Client: What stands out on this target is an arginine in a loop, positively charged and exposed, with greasy and polar neighbours around it. The target is an FHA domain-containing protein from Mycobacterium, and FHA domains are best known for recognising phosphothreonine peptides. The binder is an 80-residue, three-helix minibinder. Here are the two chains.

Target sequence: MTRAPQPVLTVRTGPVQRTFSAGRDVIVGSDMAADLRIAHPLVGRAHLLLRFEQGNWIAIDNNSPNGIFVDGRRVPLVDIHDGLTVNLARPDGPRVAFEVGHHQGIVGLIPETDRIPAAEPPPPSPPGCR
Starting binder: QEERRRRQEEEWRQYEEQFDAEYDQSRAQFQQQYAQMLAQGMTDEEIQRAALRRDEEFERRFYALPPAQREWFRRRRQQQ

Consultant: Everything we discuss, structures and binding outcomes alike, is computed rather than measured. The arginine is target R45. In the starting model, D20 and D24 on the binder's helix 1 both form salt bridges with it. Nearby, binder F19, Y23 and F62 rest on target M32, and helices 1 and 2 cover target A39, H40 and P41. Helix 3 reaches target D31 and D35 with R77 and R74.

Client: Start with helix 1, where binder R27 faces the loop. Is R27→K expected to increase the binder's affinity for the target?

Consultant: No; a large decrease is predicted, so the starting design remains the incumbent. R27 hydrogen-bonds to target S30 and to the backbone of P41 and V43. K27 keeps the S30 and V43 bonds but only rests against P41, and the neighbouring binder Q31 loses its own bond to the P41 backbone. Lysine keeps the positive charge but has fewer hydrogen-bonding groups than arginine, which may be why the loop is held less well.

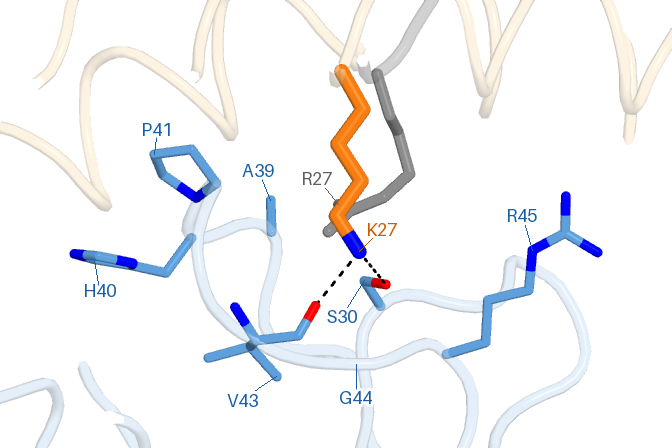
R27→K in close-up, with the old side chain gray, the new one orange and target residues S30, A39, H40, P41, V43, G44 and R45 blue. Throughout, dashed lines are the polar contacts of just the one model drawn; a bond that most other predictions lack is treated as absent in the text.

Client: Now helix 2, and D44→N on the starting design. Claim: this candidate is a better binder than the incumbent. Agree or disagree?

Consultant: Disagree; it is predicted to be about equal, and the mutation is not carried forward. D44 hydrogen-bonds to target H40 and pairs its charge with target R90. N44 keeps the H40 bond, gives up the salt bridge, and gains a bond to the D92 backbone plus contact with G93. The likely reading is a trade: asparagine has no charge to offer R90, but its polar amide finds other partners.

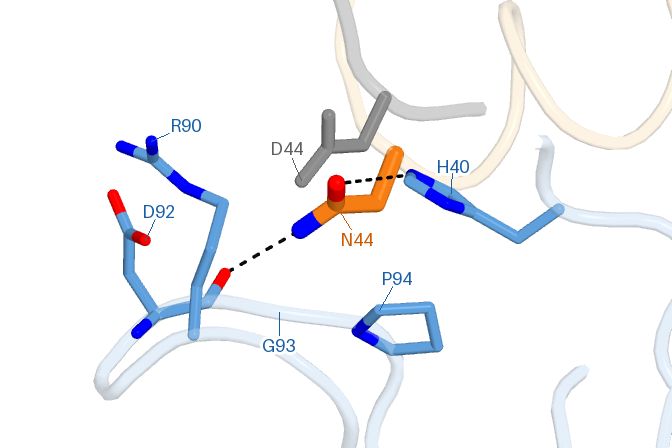
D44→N in close-up, with target residues H40, R90, D92, G93 and P94.

Client: Take R27→K again, this time together with Q48→E on helix 2. Is complex formation favoured or disfavoured by the pair?

Consultant: Favoured, by prediction. This candidate becomes the incumbent, so K27 and E48 are both carried forward. K27 now bonds to the backbone of both P41 and V43 on the target. Q48 had only rested on target H40, whereas E48 touches I38, A39 and H40 and hydrogen-bonds to the A39 backbone. Since R27→K alone is predicted to be far worse, the gain seems to depend on E48, either by itself or in partnership with K27.

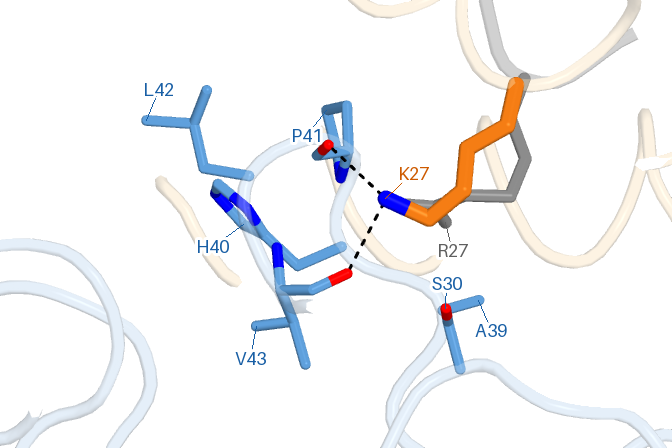
R27→K in close-up, from the candidate that also carries Q48→E, with target residues S30, A39, H40, P41, L42 and V43.

Client: Binder F19 sits on helix 1. Would the binder attach to the target better than before after F19→I?

Consultant: No, it is predicted to attach far less well, and the incumbent stays. F19 lies against target M32, and I19 still does. The whole modelled pose shifts, though, and E48 loses its contacts with target A39, including the backbone bond. Isoleucine is greasy but smaller than phenylalanine and has no ring, so it may fill the space at M32 too poorly to hold the binder in place.

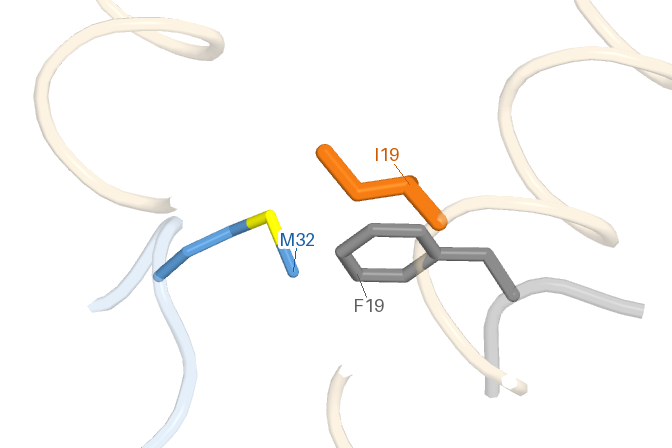
F19→I in close-up, with target residue M32.

Client: Next door is D20, one of the two acids facing target R45. What would you expect from D20→N?

Consultant: Expect weaker binding, by prediction; D20 is kept. D20 forms a salt bridge with target R45, while N20 touches the same arginine and offers it only a hydrogen bond. The probable cost is the lost negative charge, as asparagine is nearly the same size. K27 also exchanges its bond to the P41 backbone for one to target S30.

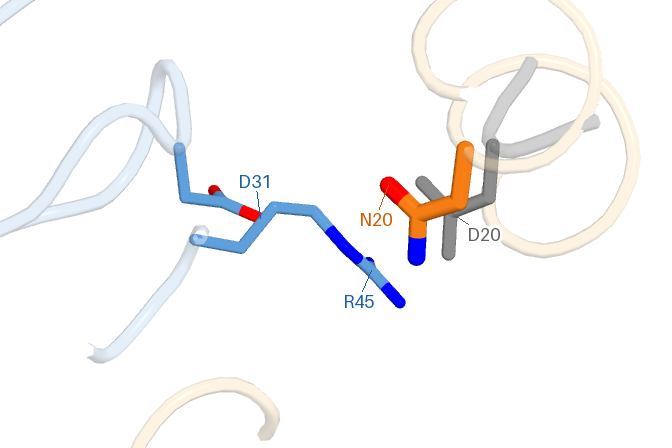
D20→N in close-up, with target residues D31 and R45.

Client: Consider E48→V on helix 2. Does it raise, lower or preserve binding to the target?

Consultant: It lowers it, according to the prediction, so E48 stays. E48 spans target I38, A39 and H40 and bonds to the A39 backbone. V48 keeps only the contact with H40. Valine is shorter and has no polar group, so it cannot replace that bond. Because this mutation comes alone, it supports the view that the glutamate is doing useful work here.

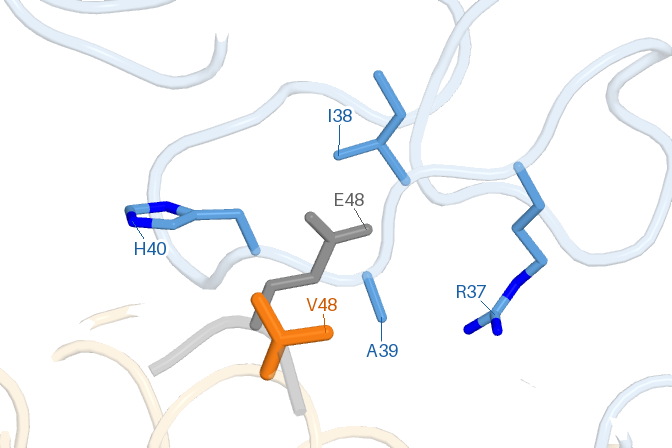
E48→V in close-up, with target residues R37, I38, A39 and H40.

Client: Further along helix 2 is R54. Is R54→Q expected to increase affinity?

Consultant: No; no change is predicted, and the incumbent keeps R54. Neither side chain has a lasting contact with the target, which fits the flat result. There is something to learn from K27, however. It again moves its bond from the P41 backbone to target S30, just as it does with D20→N and E48→V. Here that happens without a predicted loss, so the shift alone probably doesn't explain those two weaker candidates.

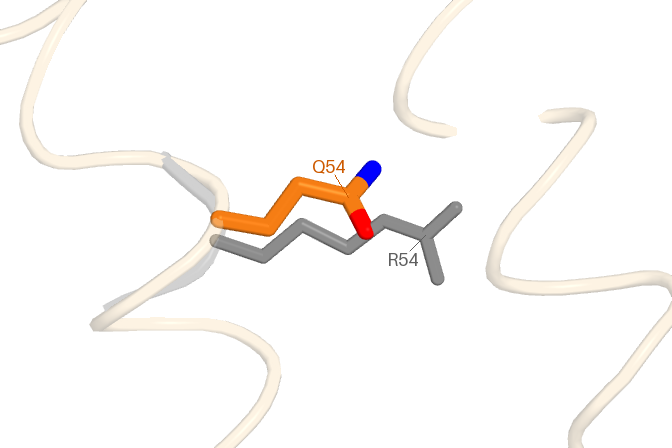
R54→Q in close-up, with no target residue near enough to be drawn.

Client: Now a pair: Y23→F on helix 1 and D44→N on helix 2. Claim: this candidate binds better than the incumbent. Agree or disagree?

Consultant: Agree, it is predicted to bind better. It is the new incumbent, carrying F23 and N44 forward with K27 and E48. Y23 touches target M32 and hydrogen-bonds to R37 and the S30 backbone; F23 keeps only the M32 contact. N44 bonds to H40 and to the backbone of D92 and G93, and also touches P94, in place of D44's salt bridge with target R90. D44→N was roughly neutral in the starting design, which hints that Y23→F matters, but the pair isn't separated in this background. The contacts don't show why losing tyrosine's bonds would help.

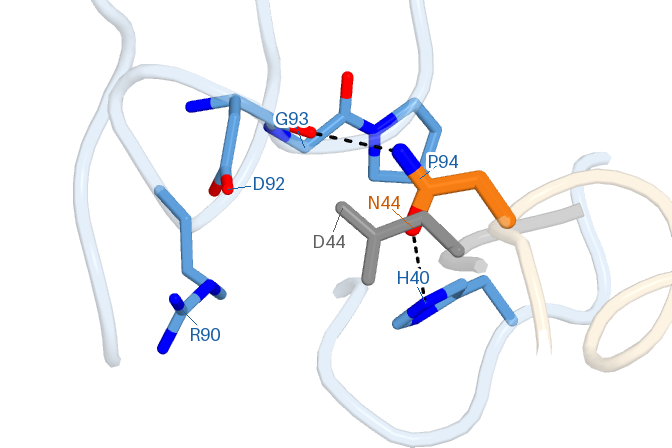
D44→N in close-up, from the candidate that also carries Y23→F, with target residues H40, R90, D92, G93 and P94.

Client: On helix 3, binder Q78 lies near target D25, I27 and D35. Is complex formation favoured or disfavoured by Q78→E?

Consultant: Favoured, by prediction, and E78 joins the incumbent. Q78 makes only marginal contact with those three residues. E78 forms a salt bridge with target R24, an interaction the uncharged glutamine could not make, and that is the likeliest source of the gain. Its neighbour R74 also settles against target I27 and A33.

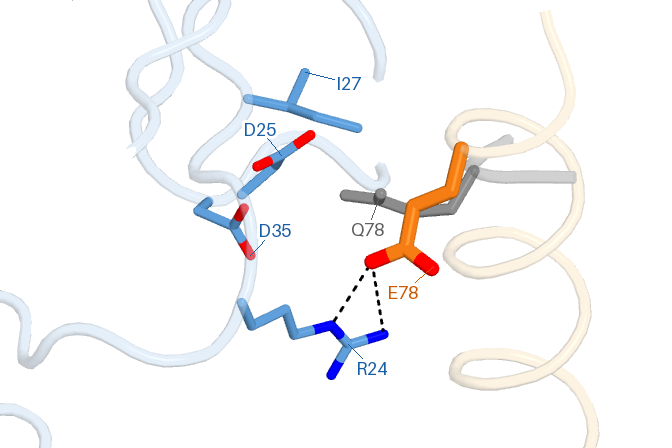
Q78→E in close-up, with target residues R24, D25, I27 and D35.

Client: Two helix 1 mutations together: D20→N and F30→V. Does the binder attach better than before?

Consultant: No, it is predicted to attach less well, and neither mutation is kept. N20 loses the salt bridge with target R45 and is left at the edge of contact. V30 still rests on target P41, as F30 did. D20→N was already predicted to be weaker by itself, so the missing charge is a reasonable suspect, though the share due to F30→V can't be read from this candidate.

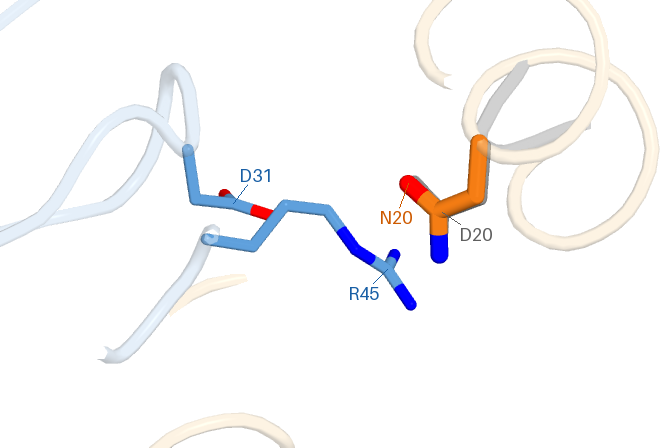
D20→N in close-up, with the old binder laid onto the new pose and target residues D31 and R45 drawn.

Client: What would you expect if D24→W on helix 1 and I47→R on helix 2 were applied together?

Consultant: Expect much weaker binding, by prediction; the incumbent keeps D24 and I47. The model gives no trustworthy placement for the new side chains, so only the old contacts can be discussed. D24 forms a salt bridge with target R45, and I47 lies on target H40 and P41. Tryptophan has no charge to pair with R45, and arginine brings a charge to a mostly greasy contact. Either could hurt, and the two aren't separated.

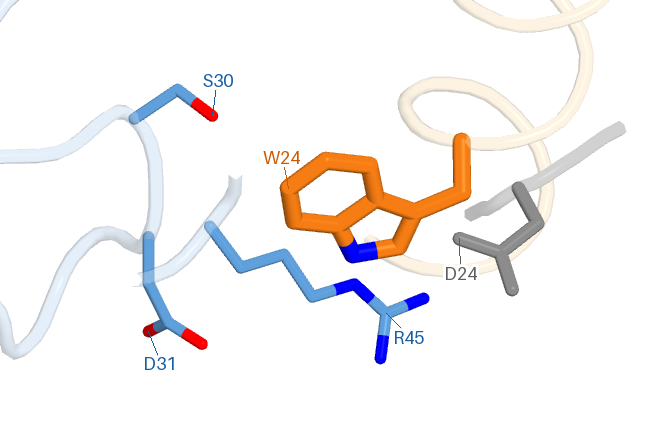
D24→W in close-up, with target residues S30, D31 and R45.

Client: Consider F30→A with N44→D, the second restoring the original aspartate. Does the pair raise, lower or preserve binding?

Consultant: It preserves it, by prediction, and the incumbent keeps F30 and N44. A30 still touches target P41 despite its small size. D44 keeps the bond to H40 but drops N44's bonds to the backbone of D92 and G93, while binder Y34 regains a hydrogen bond to target R90. Again the exchange at 44 looks close to even, and position 30 seems not to need a large ring, unless two opposite effects are cancelling.

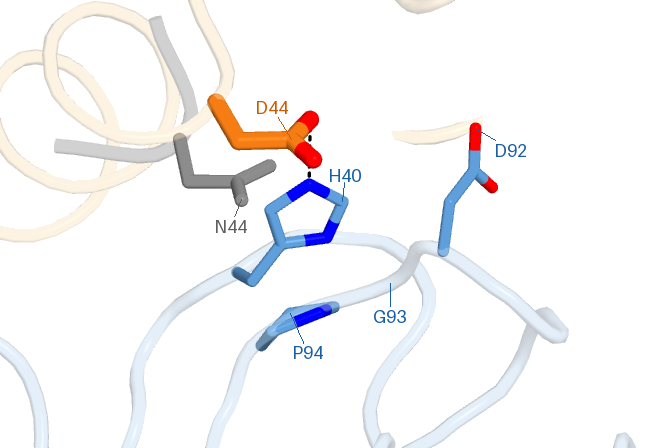
N44→D in close-up, with target residues H40, D92, G93 and P94.

Client: Is I47→D on helix 2, combined with R74→H on helix 3, expected to increase affinity?

Consultant: No; a large decrease is predicted, and both mutations are dropped. Once more the new side chains have no reliable modelled position. I47 had covered target H40 and P41. R74 had formed a salt bridge with target D35, bonded to the D25 backbone and touched R24, I27 and A33. Histidine is shorter than arginine and often uncharged, and aspartate is a poor match for a greasy contact, but the candidate cannot say which change costs more.

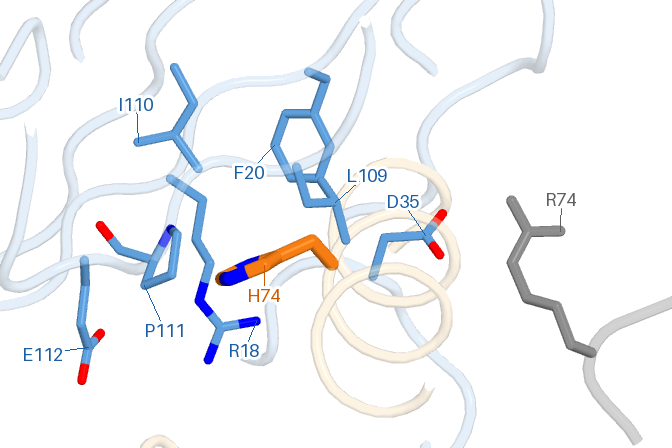
R74→H in close-up, with the variant laid onto the earlier design's pose and target residues R18, F20, D35, L109, I110, P111 and E112 drawn.

Client: D20→S on helix 1 with R74→I on helix 3. Claim: this candidate is better than the incumbent. Agree or disagree?

Consultant: Disagree; it is predicted to bind worse, so D20 and R74 remain. S20 has no lasting contact with the target, where D20 had its salt bridge with R45. I74 keeps only A33 out of everything R74 reached. Both positions give up a charge that was paired with an opposite one on the target, which probably accounts for the loss, in unknown proportions.

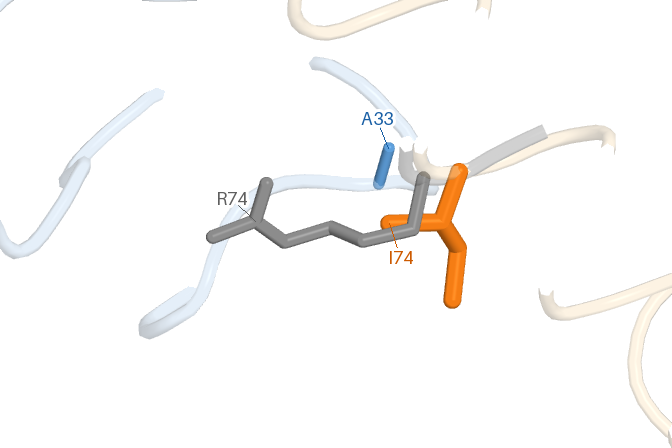
R74→I in close-up, with the old binder laid onto the new pose and target residue A33 drawn.

Client: K27→M on helix 1 with R74→L on helix 3. Is complex formation favoured or disfavoured?

Consultant: Strongly disfavoured, by prediction, and the incumbent is unchanged. M27 rests on target P41 but loses K27's bonds to the P41 and V43 backbone. L74 touches only A33. The pose shifts as well, and N44 loses its contact with target H40. Both new side chains are greasy and cannot replace the polar contacts, a plausible reason that doesn't divide the blame.

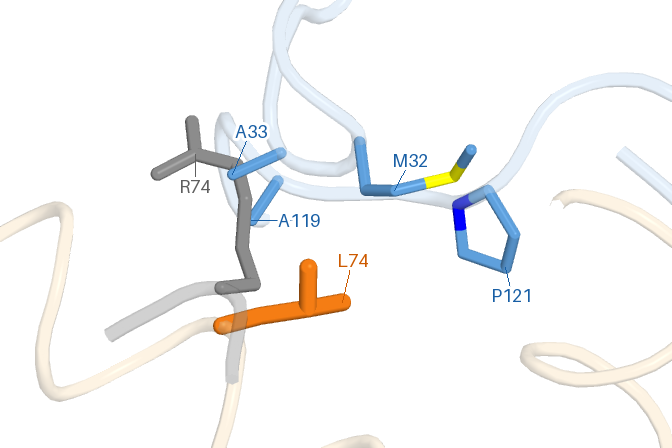
R74→L in close-up, with the old binder laid onto the new pose and target residues M32, A33, A119 and P121 drawn.

Client: K27→H on helix 1 with E45→A on helix 2. Does the binder attach better than before?

Consultant: No, it is predicted to attach less well, and both mutations are left out. H27 bonds to the P41 backbone but not to that of V43. E45 was only marginally near target G14, and A45 has no lasting contact. F23 also loses its hold on target M32. The shorter histidine may not reach as far as lysine, which makes position 27 the likelier culprit, though not a proven one.

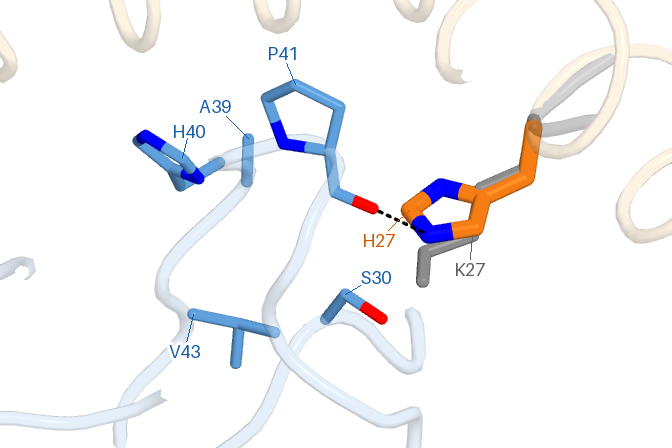
K27→H in close-up, with the old binder laid onto the new pose and target residues S30, A39, H40, P41 and V43 drawn.

Client: And L52→E with D55→I, both on helix 2. What would you expect?

Consultant: Expect weaker binding, by prediction; L52 and D55 stay. L52 rests on target A39, which E52 hardly meets. D55 forms a salt bridge with target R37, while I55 touches only M32. Binder E59 picks up a salt bridge with R37, evidently without making up the difference. The pair puts a charge beside a greasy alanine and removes one facing an arginine, so either change could be responsible.

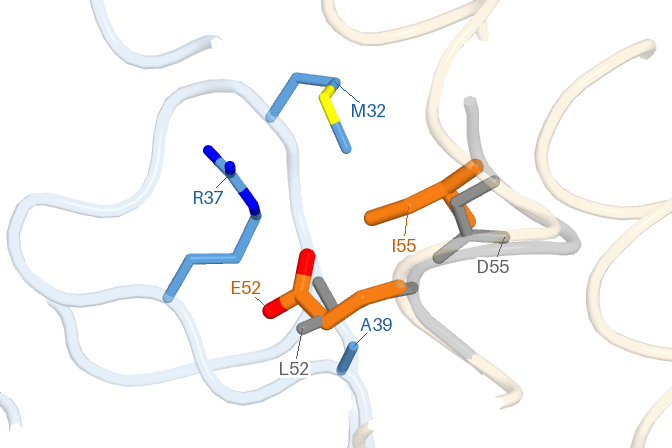
L52→E and D55→I in close-up, with target residues M32, R37 and A39.

Client: So which design is the overall best?

Consultant: The candidate that introduced Q78→E. It carries five mutations from the start, Y23→F, R27→K, D44→N, Q48→E and Q78→E, and is predicted to bind far better than the starting design.

Final binder: QEERRRRQEEEWRQYEEQFDAEFDQSKAQFQQQYAQMLAQGMTNEEIERAALRRDEEFERRFYALPPAQREWFRRRREQQ

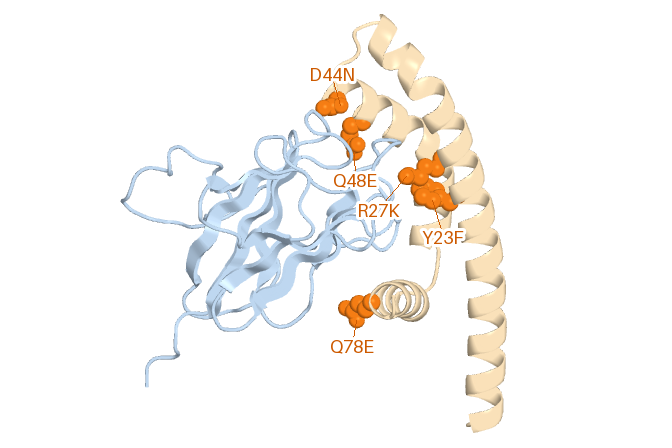
The whole final complex, with the target pale blue, the binder pale orange and the side chains that differ from the start shown as orange spheres.

Client: What, then, does this target want from a binder?

Consultant: The predictions favor matching its charges first. Target R45 wants an acid at binder position 20: asparagine alone is weaker there, and serine fares no better in a pair. D24 probably helps in the same way. Target R24 rewards glutamate at 78. Acid at 55, facing R37, and arginine at 74, near D35 and the D25 backbone, look valuable, but each was changed only alongside something else.

Target M32 wants a full aromatic ring from position 19, and phenylalanine at 23 suits it too. Around A39 to V43, glutamate at 48 is favored over valine, and lysine at 27 works in its company; methionine and histidine at 27 appear only in weaker pairs. Greasy side chains at 47 and 52 seem to fit their surroundings, again on paired evidence. Position 44 accepts asparagine or aspartate, 30 may tolerate alanine, and 54 has little influence.

What the predictions advise against is removing a charge that has an opposite partner on the target, shrinking the ring over M32, or placing charge on the greasy patches at 47 and 52. Whether any of these designs really binds remains unknown.